# Binder variants against a Pleosporales HTH CENPB-type domain-containing protein

Target sequence: MGAEYIAGYNRIPLSEAVRIAQNSESGVDHRLATFLESKLGEVWSKLQTQPNYILPPDEFALINYYRSRFGNNEIITKAIKRFWDNHRGSR

Starting binder: MEEESDDLIDAFAELMLAIAEAIIEEFVRRRGRRGSGEEDEEERRILRMVRRLREMFLRYILRRRA

Folding the sequences together gives this model.
Amino acid sequence: MGAEYIAGYNRIPLSEAVRIAQNSESGVDHRLATFLESKLGEVWSKLQTQPNYILPPDEFALINYYRSRFGNNEIITKAIKRFWDNHRGSR
Amino acid sequence: MEEESDDLIDAFAELMLAIAEAIIEEFVRRRGRRGSGEEDEEERRILRMVRRLREMFLRYILRRRA
């Protein structure tokens, strides 16, 4: 049974969607990838509207997914490091 | 110039732009060999959304530097 995560992404928490994406060895389904990208947009909106917004752990995990997915991309890897250096979250 | 919490927001915007460009490159490389048709309407919708996000972050970054 379980939720059909493609048809019902809004029914599962972000932390679970990230875990599914991280455990996909050959890549993620396009609909899951699109869902995660829309969640990055939501983080951006919160950063724009909340001056001291601190990413909760599931949003940190979302960033780490992109670090893993694009680990060979120096532009992305450096941008993530800069983001971590400016963010006071743990680890 | 004044640097405060804006560095965090700017770093995230640059990250988002880089991610969007990488995703677009993946899509362009994968579909550059096939003919036309409406075979990938879902792919077109996804690419449109990612391109809109790319444009939004690029405009934000350019405004910050103006």
């Amino acid at each position: 049974m379980g939720a059909e995560y493609i048809a019902g992404y809004n029914r599962i928490p972000l932390s679970e969607a990230v875990r599914i994406a991280q455990n996909s060895e050959s890549g993620v389904d396009h609909r899951l990838a699109t869902f995660l990208e829309s969640k990055l947009g939501e983080v951006w909106s919160k950063l724009q509207t909340q001056p001291n917004y601190i990413l909760p752990p599931d949003e940190f995990a979302l960033i780490n997914y992109y670090r893993s997915r694009f680990g060979n991309n120096e532009i992305i890897t450096k941008a993530i490091k800069r983001f971590w250096d400016n963010h006071r979250g743990s680890r | 110039m004044e640097e405060e919490s804006d560095d965090l927001i700017d770093a995230f915007a640059e990250l988002m732009l880089a991610i969007a460009e990488a995703i677009i490159e993946e899509f362009v490389r994968r579909r550059g060999r096939r003919g036309s048709g409406e075979e990938d309407e879902e792919e077109r919708r996804i690419l449109r959304m990612v391109r809109r996000l790319r444009e939004m972050f690029l405009r934000y970054i350019l405004r910050r530097r103006a």

All structures and binding outcomes here are computed predictions, not measurements.

## 1. F12Y+E43Y

In the F12Y+E43Y variant, the binder's predicted hold on the target is far weaker than that of the incumbent, the starting design. Binder F12, on helix 1, lies among target V43, W44, L47 and F83, while binder E43, on helix 2, only grazes target H30. The variant cannot be placed reliably. Burying a tyrosine hydroxyl in that hydrophobic pocket is a plausible cause, though neither replacement is tested alone.

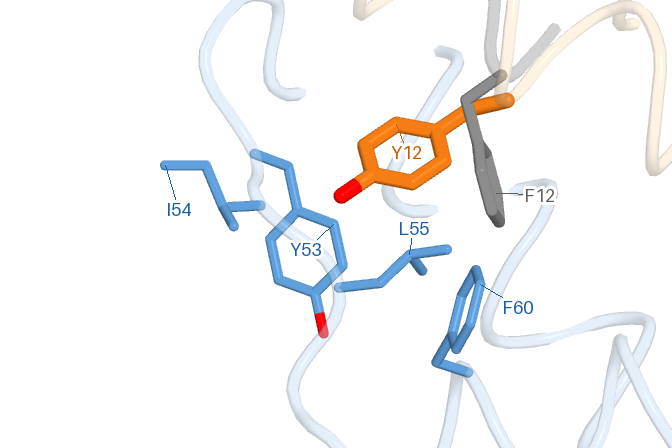
F12Y with the old binder overlaid on the new pose, showing the old side chain in gray, the new in orange, and target Y53, I54, L55 and F60 in blue. Dashes in these pictures mark polar contacts in a single prediction; only those that persist from model to model count as bonds in the text.

## 2. I23R+E42D+I46L

The binder carrying I23R+E42D+I46L outperforms the incumbent in predicted binding, and all three replacements are kept. On helix 1, I23 rests against target E37 and F70, whereas R23 forms a salt bridge with E37 and a hydrogen bond to target T34. On helix 2, D42 turns a glancing contact with target R31 into a salt bridge, and L46 reaches target R31 and T34 as well as H30. Better charge pairing on this polar surface probably contributes.

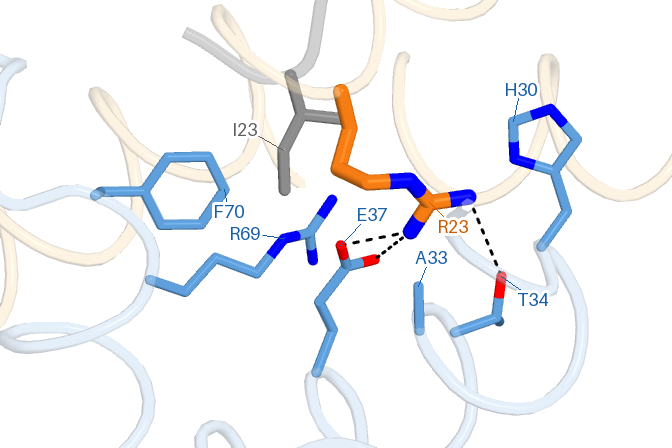
I23R with target A33, T34, E37, R69 and F70.

## 3. I9M+D10W+R23Y

Consider I9M+D10W+R23Y, all on helix 1. Relative to the incumbent, predicted affinity is lowered. Binder Y23 lies against target Y66 and F70, giving up arginine's bonds to E37 and T34. Binder M9 loses target L47 but gains a backbone hydrogen bond to W44, which binder W10 only brushes. The pose shifts, perhaps because the polar anchor at position 23 is gone.

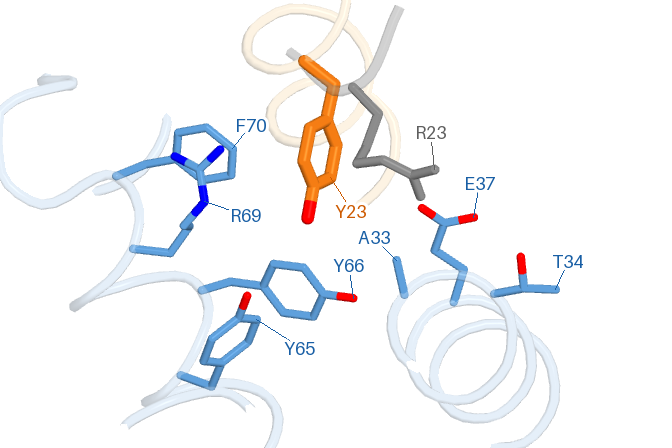
R23Y with target T34, E37, Y66 and F70.

## 4. A18V+R23N

The predicted effect of A18V+R23N on binding, judged against the incumbent, is a large reduction. No dependable pose emerges, so only the old contacts offer clues. Binder A18 fits against target I75 and I76, where a branched valine may be crowded. At position 23, a short, neutral asparagine cannot reproduce the salt bridge to target E37.

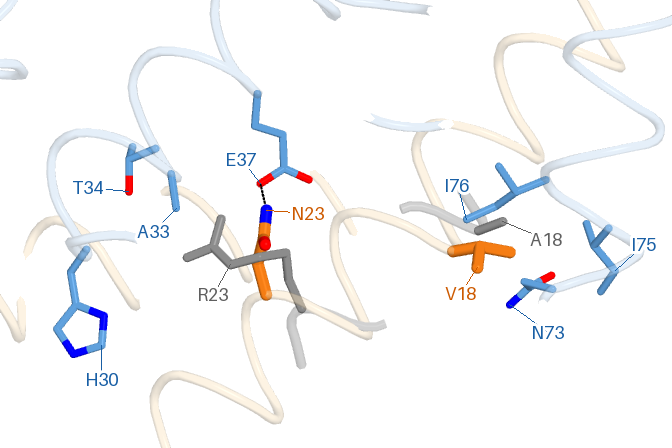
R23N and A18V with target T34, E37, I75 and I76.

## 5. D7A+I9L

When D7A+I9L is introduced into the incumbent, predicted binding improves, and both replacements carry forward. The contacts do not explain the gain: binder L9 meets target W44, L47 and Q48 just as isoleucine does, and position 7 still only skims target R82 and N86. Both new residues favor helices more than their predecessors, so they may steady helix 1.

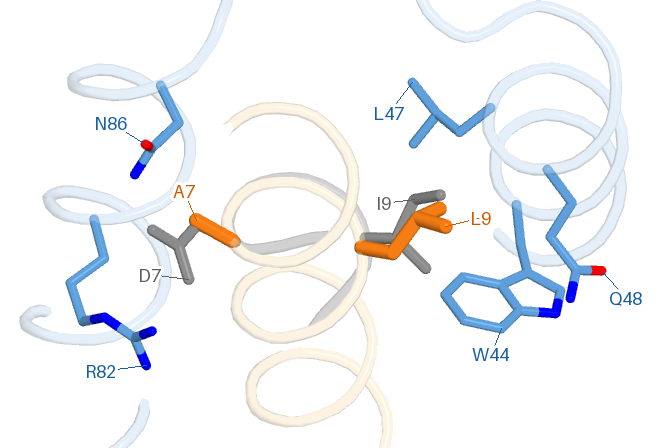
I9L and D7A with target W44, L47, Q48, R82 and N86.

## 6. E2P+A11S+G32R+V50S

In the E2P+A11S+G32R+V50S variant, the modelled hold on the target is stronger, making it the new incumbent. Binder S11 keeps alanine's contacts with target R82 and F83. Binder positions 2 and 32 have no lasting contact before or after, and position 50 stays at the fringe of target E37. Elsewhere, binder R23 now leans on target F70, and binder D42 adds packing against target R31. No single replacement clearly accounts for the gain.

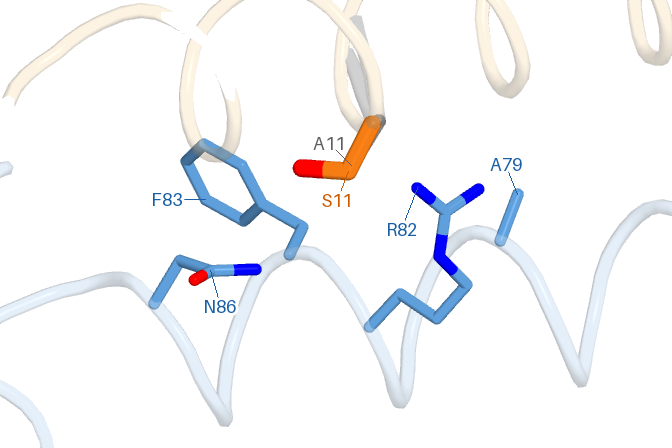
A11S with target A79, R82, F83 and N86.

## 7. L8P+I19Q+M49V+Y60F

Carrying L8P+I19Q+M49V+Y60F, the binder falls far short of the incumbent in predicted binding. Its placement is uncertain. Proline probably distorts helix 1 where L8 meets target L47, F83, N86 and H87, and glutamine puts a polar group where I19 meets target Y66 and I76. On helix 2, the contacts of M49 with target T34, E37 and S38, and of Y60 with target W44, may also suffer.

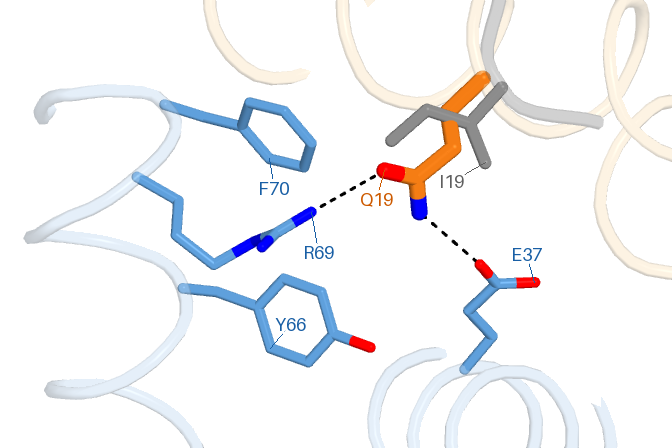
I19Q, old binder overlaid on the new pose, with target E37, Y66, R69 and F70.

## 8. A22M+D42L+L46R

Consider A22M+D42L+L46R. Computed affinity drops far below the incumbent's. Binder L42 cannot keep the salt bridge to target R31. Binder R46 hydrogen-bonds to target T34 but loses A33, while binder M22 adds target I76 to its contact with F70. Removing an acid and adding a base near target R31 plausibly outweighs the new contacts.

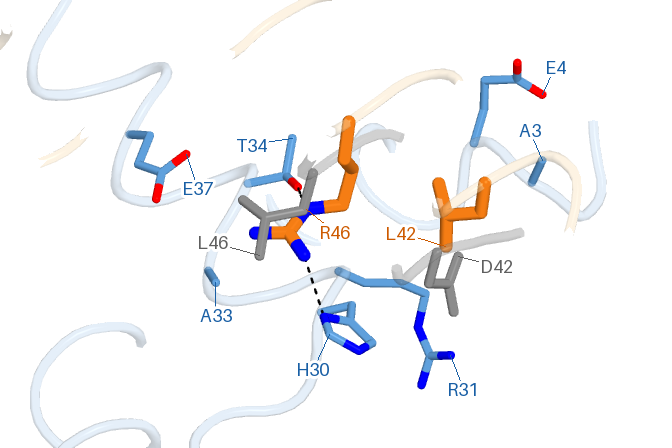
L46R and D42L with target H30, R31, A33 and T34.

## 9. F12V+E14Q+L46Q

Judged against the incumbent, the effect of F12V+E14Q+L46Q is a steep fall in predicted binding. Binder V12 touches target L40, W44 and I63 but misses V43, L47 and F83, suggesting that it underfills the pocket. Binder Q14 forfeits the salt bridge to target R82, binder Q46 leaves target H30, A33 and T34, and the pose shifts. Any of these losses could matter.

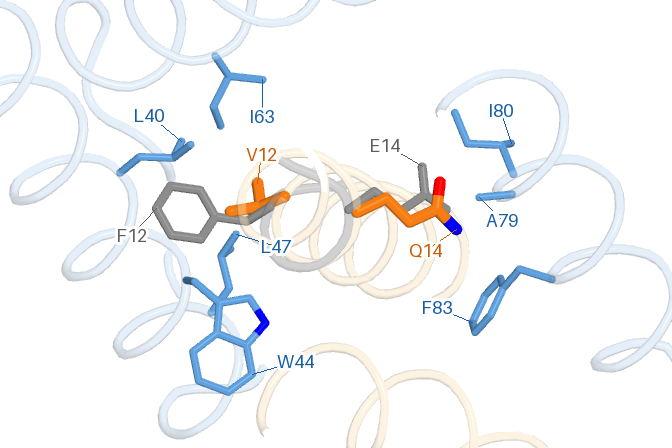
F12V and E14Q, old binder overlaid on the new pose, with target L40, W44, L47, I63 and F83.

## 10. L15W+M49N

When L15W+M49N enters the incumbent, predicted binding declines sharply. Binder L15 sits against target A79 and I80, and tryptophan also reaches L40, I63, Y66 and F83. However, binder L8 loses target L47, and binder N49 keeps only a trace of methionine's contacts with target T34, E37 and S38. The large ring may crowd the interface, or the lost helix 2 packing may dominate.

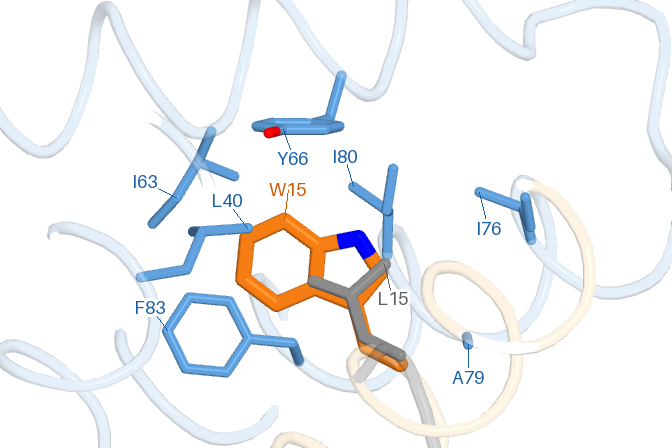
L15W with target L40, I63, Y66, A79, I80 and F83.

## 11. E14M+L15E+E41A+D42E

In the E14M+L15E+E41A+D42E variant, the expected hold on the target is much weaker than the incumbent's. The complex has no trustworthy arrangement. E14M removes the charge that pairs with target R82, and L15E puts an acid where leucine meets hydrophobic target A79 and I80, both likely penalties. D42E lengthens the partner of target R31, while binder E41 has no stable contact to lose.

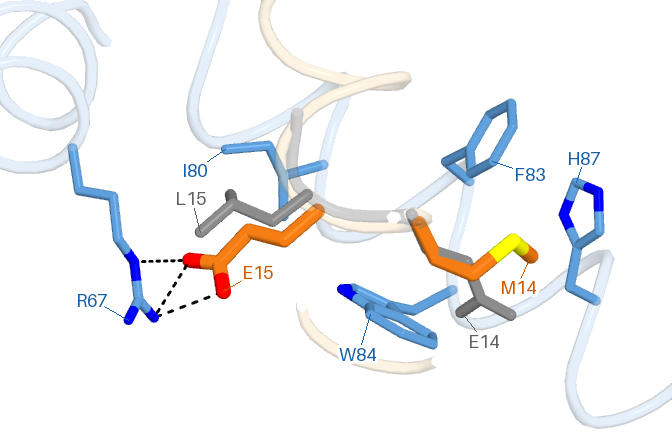
L15E and E14M, old binder overlaid on the new pose, with target R67, I80, F83 and W84.

## 12. F12W+E26K+D42V+F57I

The binder carrying F12W+E26K+D42V+F57I is predicted to underperform the incumbent by a wide margin. Binder W12 stays in the pocket and adds a hydrogen bond to the backbone of target L40. Binder K26 and V42, however, lose the salt bridges to target R69 and R31, and binder I57 scarcely reaches target W44. These losses could explain the result, leaving tryptophan's own effect unresolved.

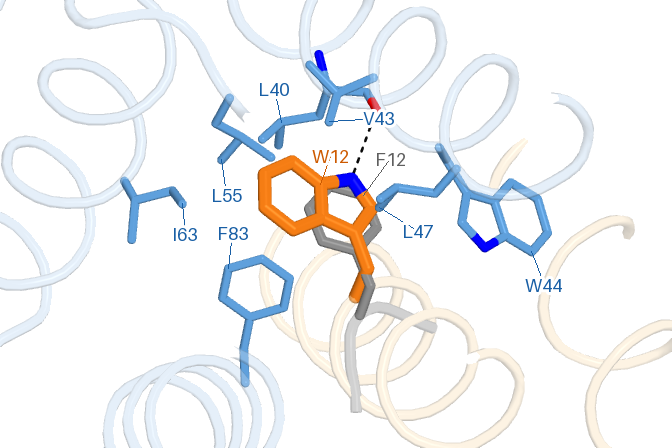
F12W with target L40, V43, W44, L47 and F83.

## 13. L8V+L47F

Consider L8V+L47F. Predicted affinity is about level with that of the incumbent, which stays. Binder V8 retains target F83 and N86 but lets go of target L47 and H87. The binder's own position 47, on helix 2, makes no persistent contact with either side chain. Position 8 appears to tolerate a smaller hydrophobic residue.

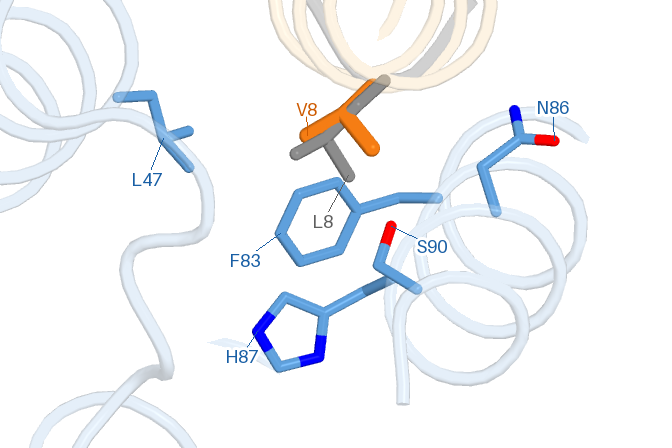
L8V with target L47, F83, N86 and H87.

## 14. L9F+S11N

The computed effect of L9F+S11N, relative to the incumbent, is a large loss of binding. The variant finds no convincing pose. Binder L9 lies against target W44, L47 and Q48, and binder S11 against target R82 and F83. Both replacements add bulk at these sites, so crowding is a reasonable guess.

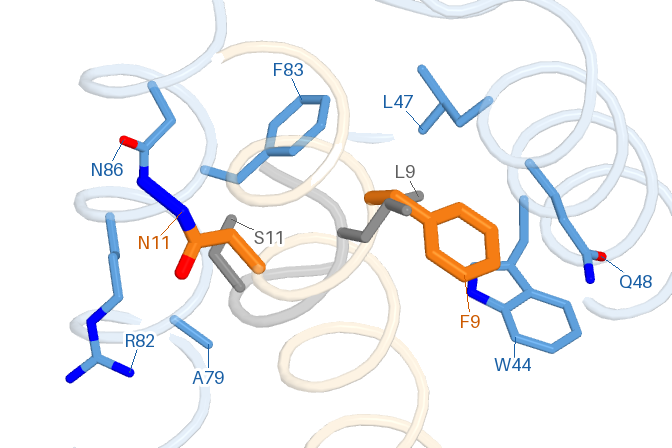
L9F and S11N with target W44, L47, Q48, R82 and F83.

## 15. L8E+I19E+R23P+D42E

When L8E+I19E+R23P+D42E is introduced into the incumbent, modelled binding declines greatly. No reliable placement results. Acids replace the hydrophobic binder residues facing target F83 and I76. Proline removes binder R23's salt bridge to target E37 and probably kinks helix 1. Any effect of D42E on pairing with target R31 is obscured.

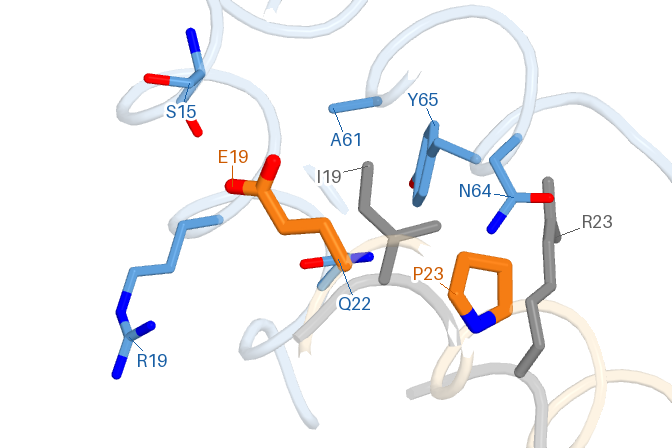
R23P and I19E, old binder overlaid on the new pose, with target R19, Q22, N64 and Y65.

## 16. S11A+D42E

In the S11A+D42E variant, the predicted hold on the target is weaker than the incumbent's. Binder A11 keeps serine's contacts with target R82 and F83. Binder E42 retains the salt bridge to target R31 but not the accompanying packing, and binder L46 and M49 lose target A33 and E37, respectively. The longer acid may seat helix 2 less snugly, although losing serine could also contribute.

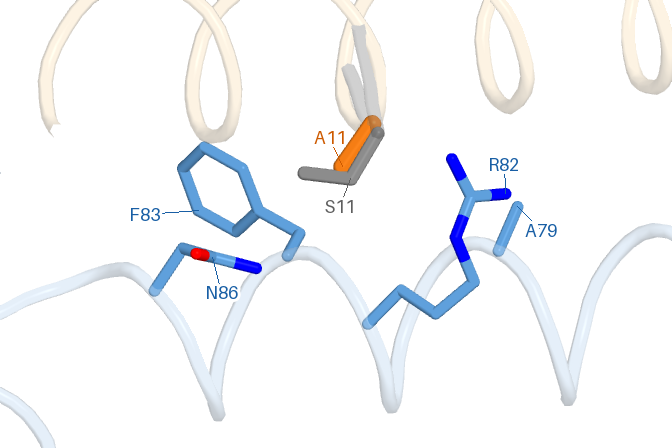
S11A with target A79, R82, F83 and N86.

## 17. L9M+E26I+E43K

With L9M+E26I+E43K, the binder trails far behind the incumbent in predicted binding. Binder M9 preserves the contacts with target W44, L47 and Q48. Binder I26 loses the salt bridge to target R69, and binder K43 loosens the contact with target H30. Removing acids from this basic region seems the likelier cause.

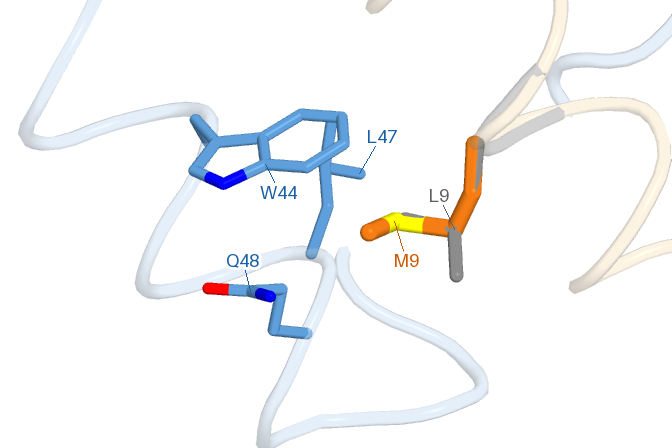
L9M with target W44, L47 and Q48.

## 18. A13L+D42T

Consider A13L+D42T. Against the incumbent, expected affinity is greatly lowered. Binder position 13 touches target W44 as either alanine or leucine, but binder T42 loses target R31 altogether. The missing salt bridge is again a suspect, though leucine's extra bulk cannot be excluded.

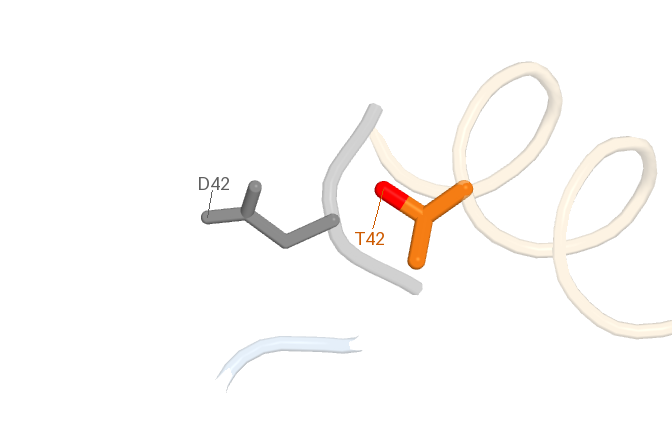
D42T, old binder overlaid on the new pose, with no target residue near enough to draw.

## The best design and what the target favors

The best design comes from variant 6 and carries E2P+D7A+I9L+A11S+I23R+G32R+E42D+I46L+V50S. It is predicted to bind far better than the start, with a confidently modelled interface.

Final binder: MPEESDALLDSFAELMLAIAEARIEEFVRRRRRRGSGEEDEDERRLLRMSRRLREMFLRYILRRRA

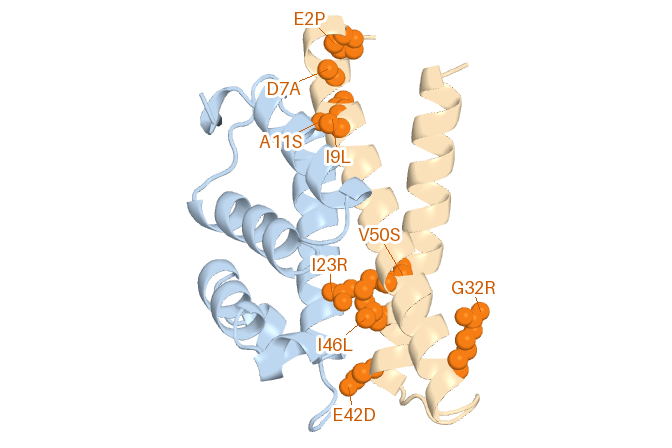
The final complex, with the target pale blue, the binder pale orange and side chains that differ from the start as orange spheres.

The predictions favor a hydrophobic face on binder helix 1. F12 fills the pocket formed by target V43, W44, L47, I63 and F83, flanked by aliphatic residues at binder positions 8, 9, 15 and 19, with small residues at 11, 13, 18 and 22. On helix 2, L46 and M49 cover the surface around target T34, and aromatic F57 and Y60 meet target W44.

Around that core, they favor complementary charges: binder E14, E26 and D42 opposite target R82, R69 and R31, and binder R23 opposite target E37. Every variant that removes one of these charges fares worse, although always alongside other replacements. The predictions also argue against polar groups in the hydrophobic core, proline within helix 1 and extra bulk at close-fitting sites, even when it adds contacts.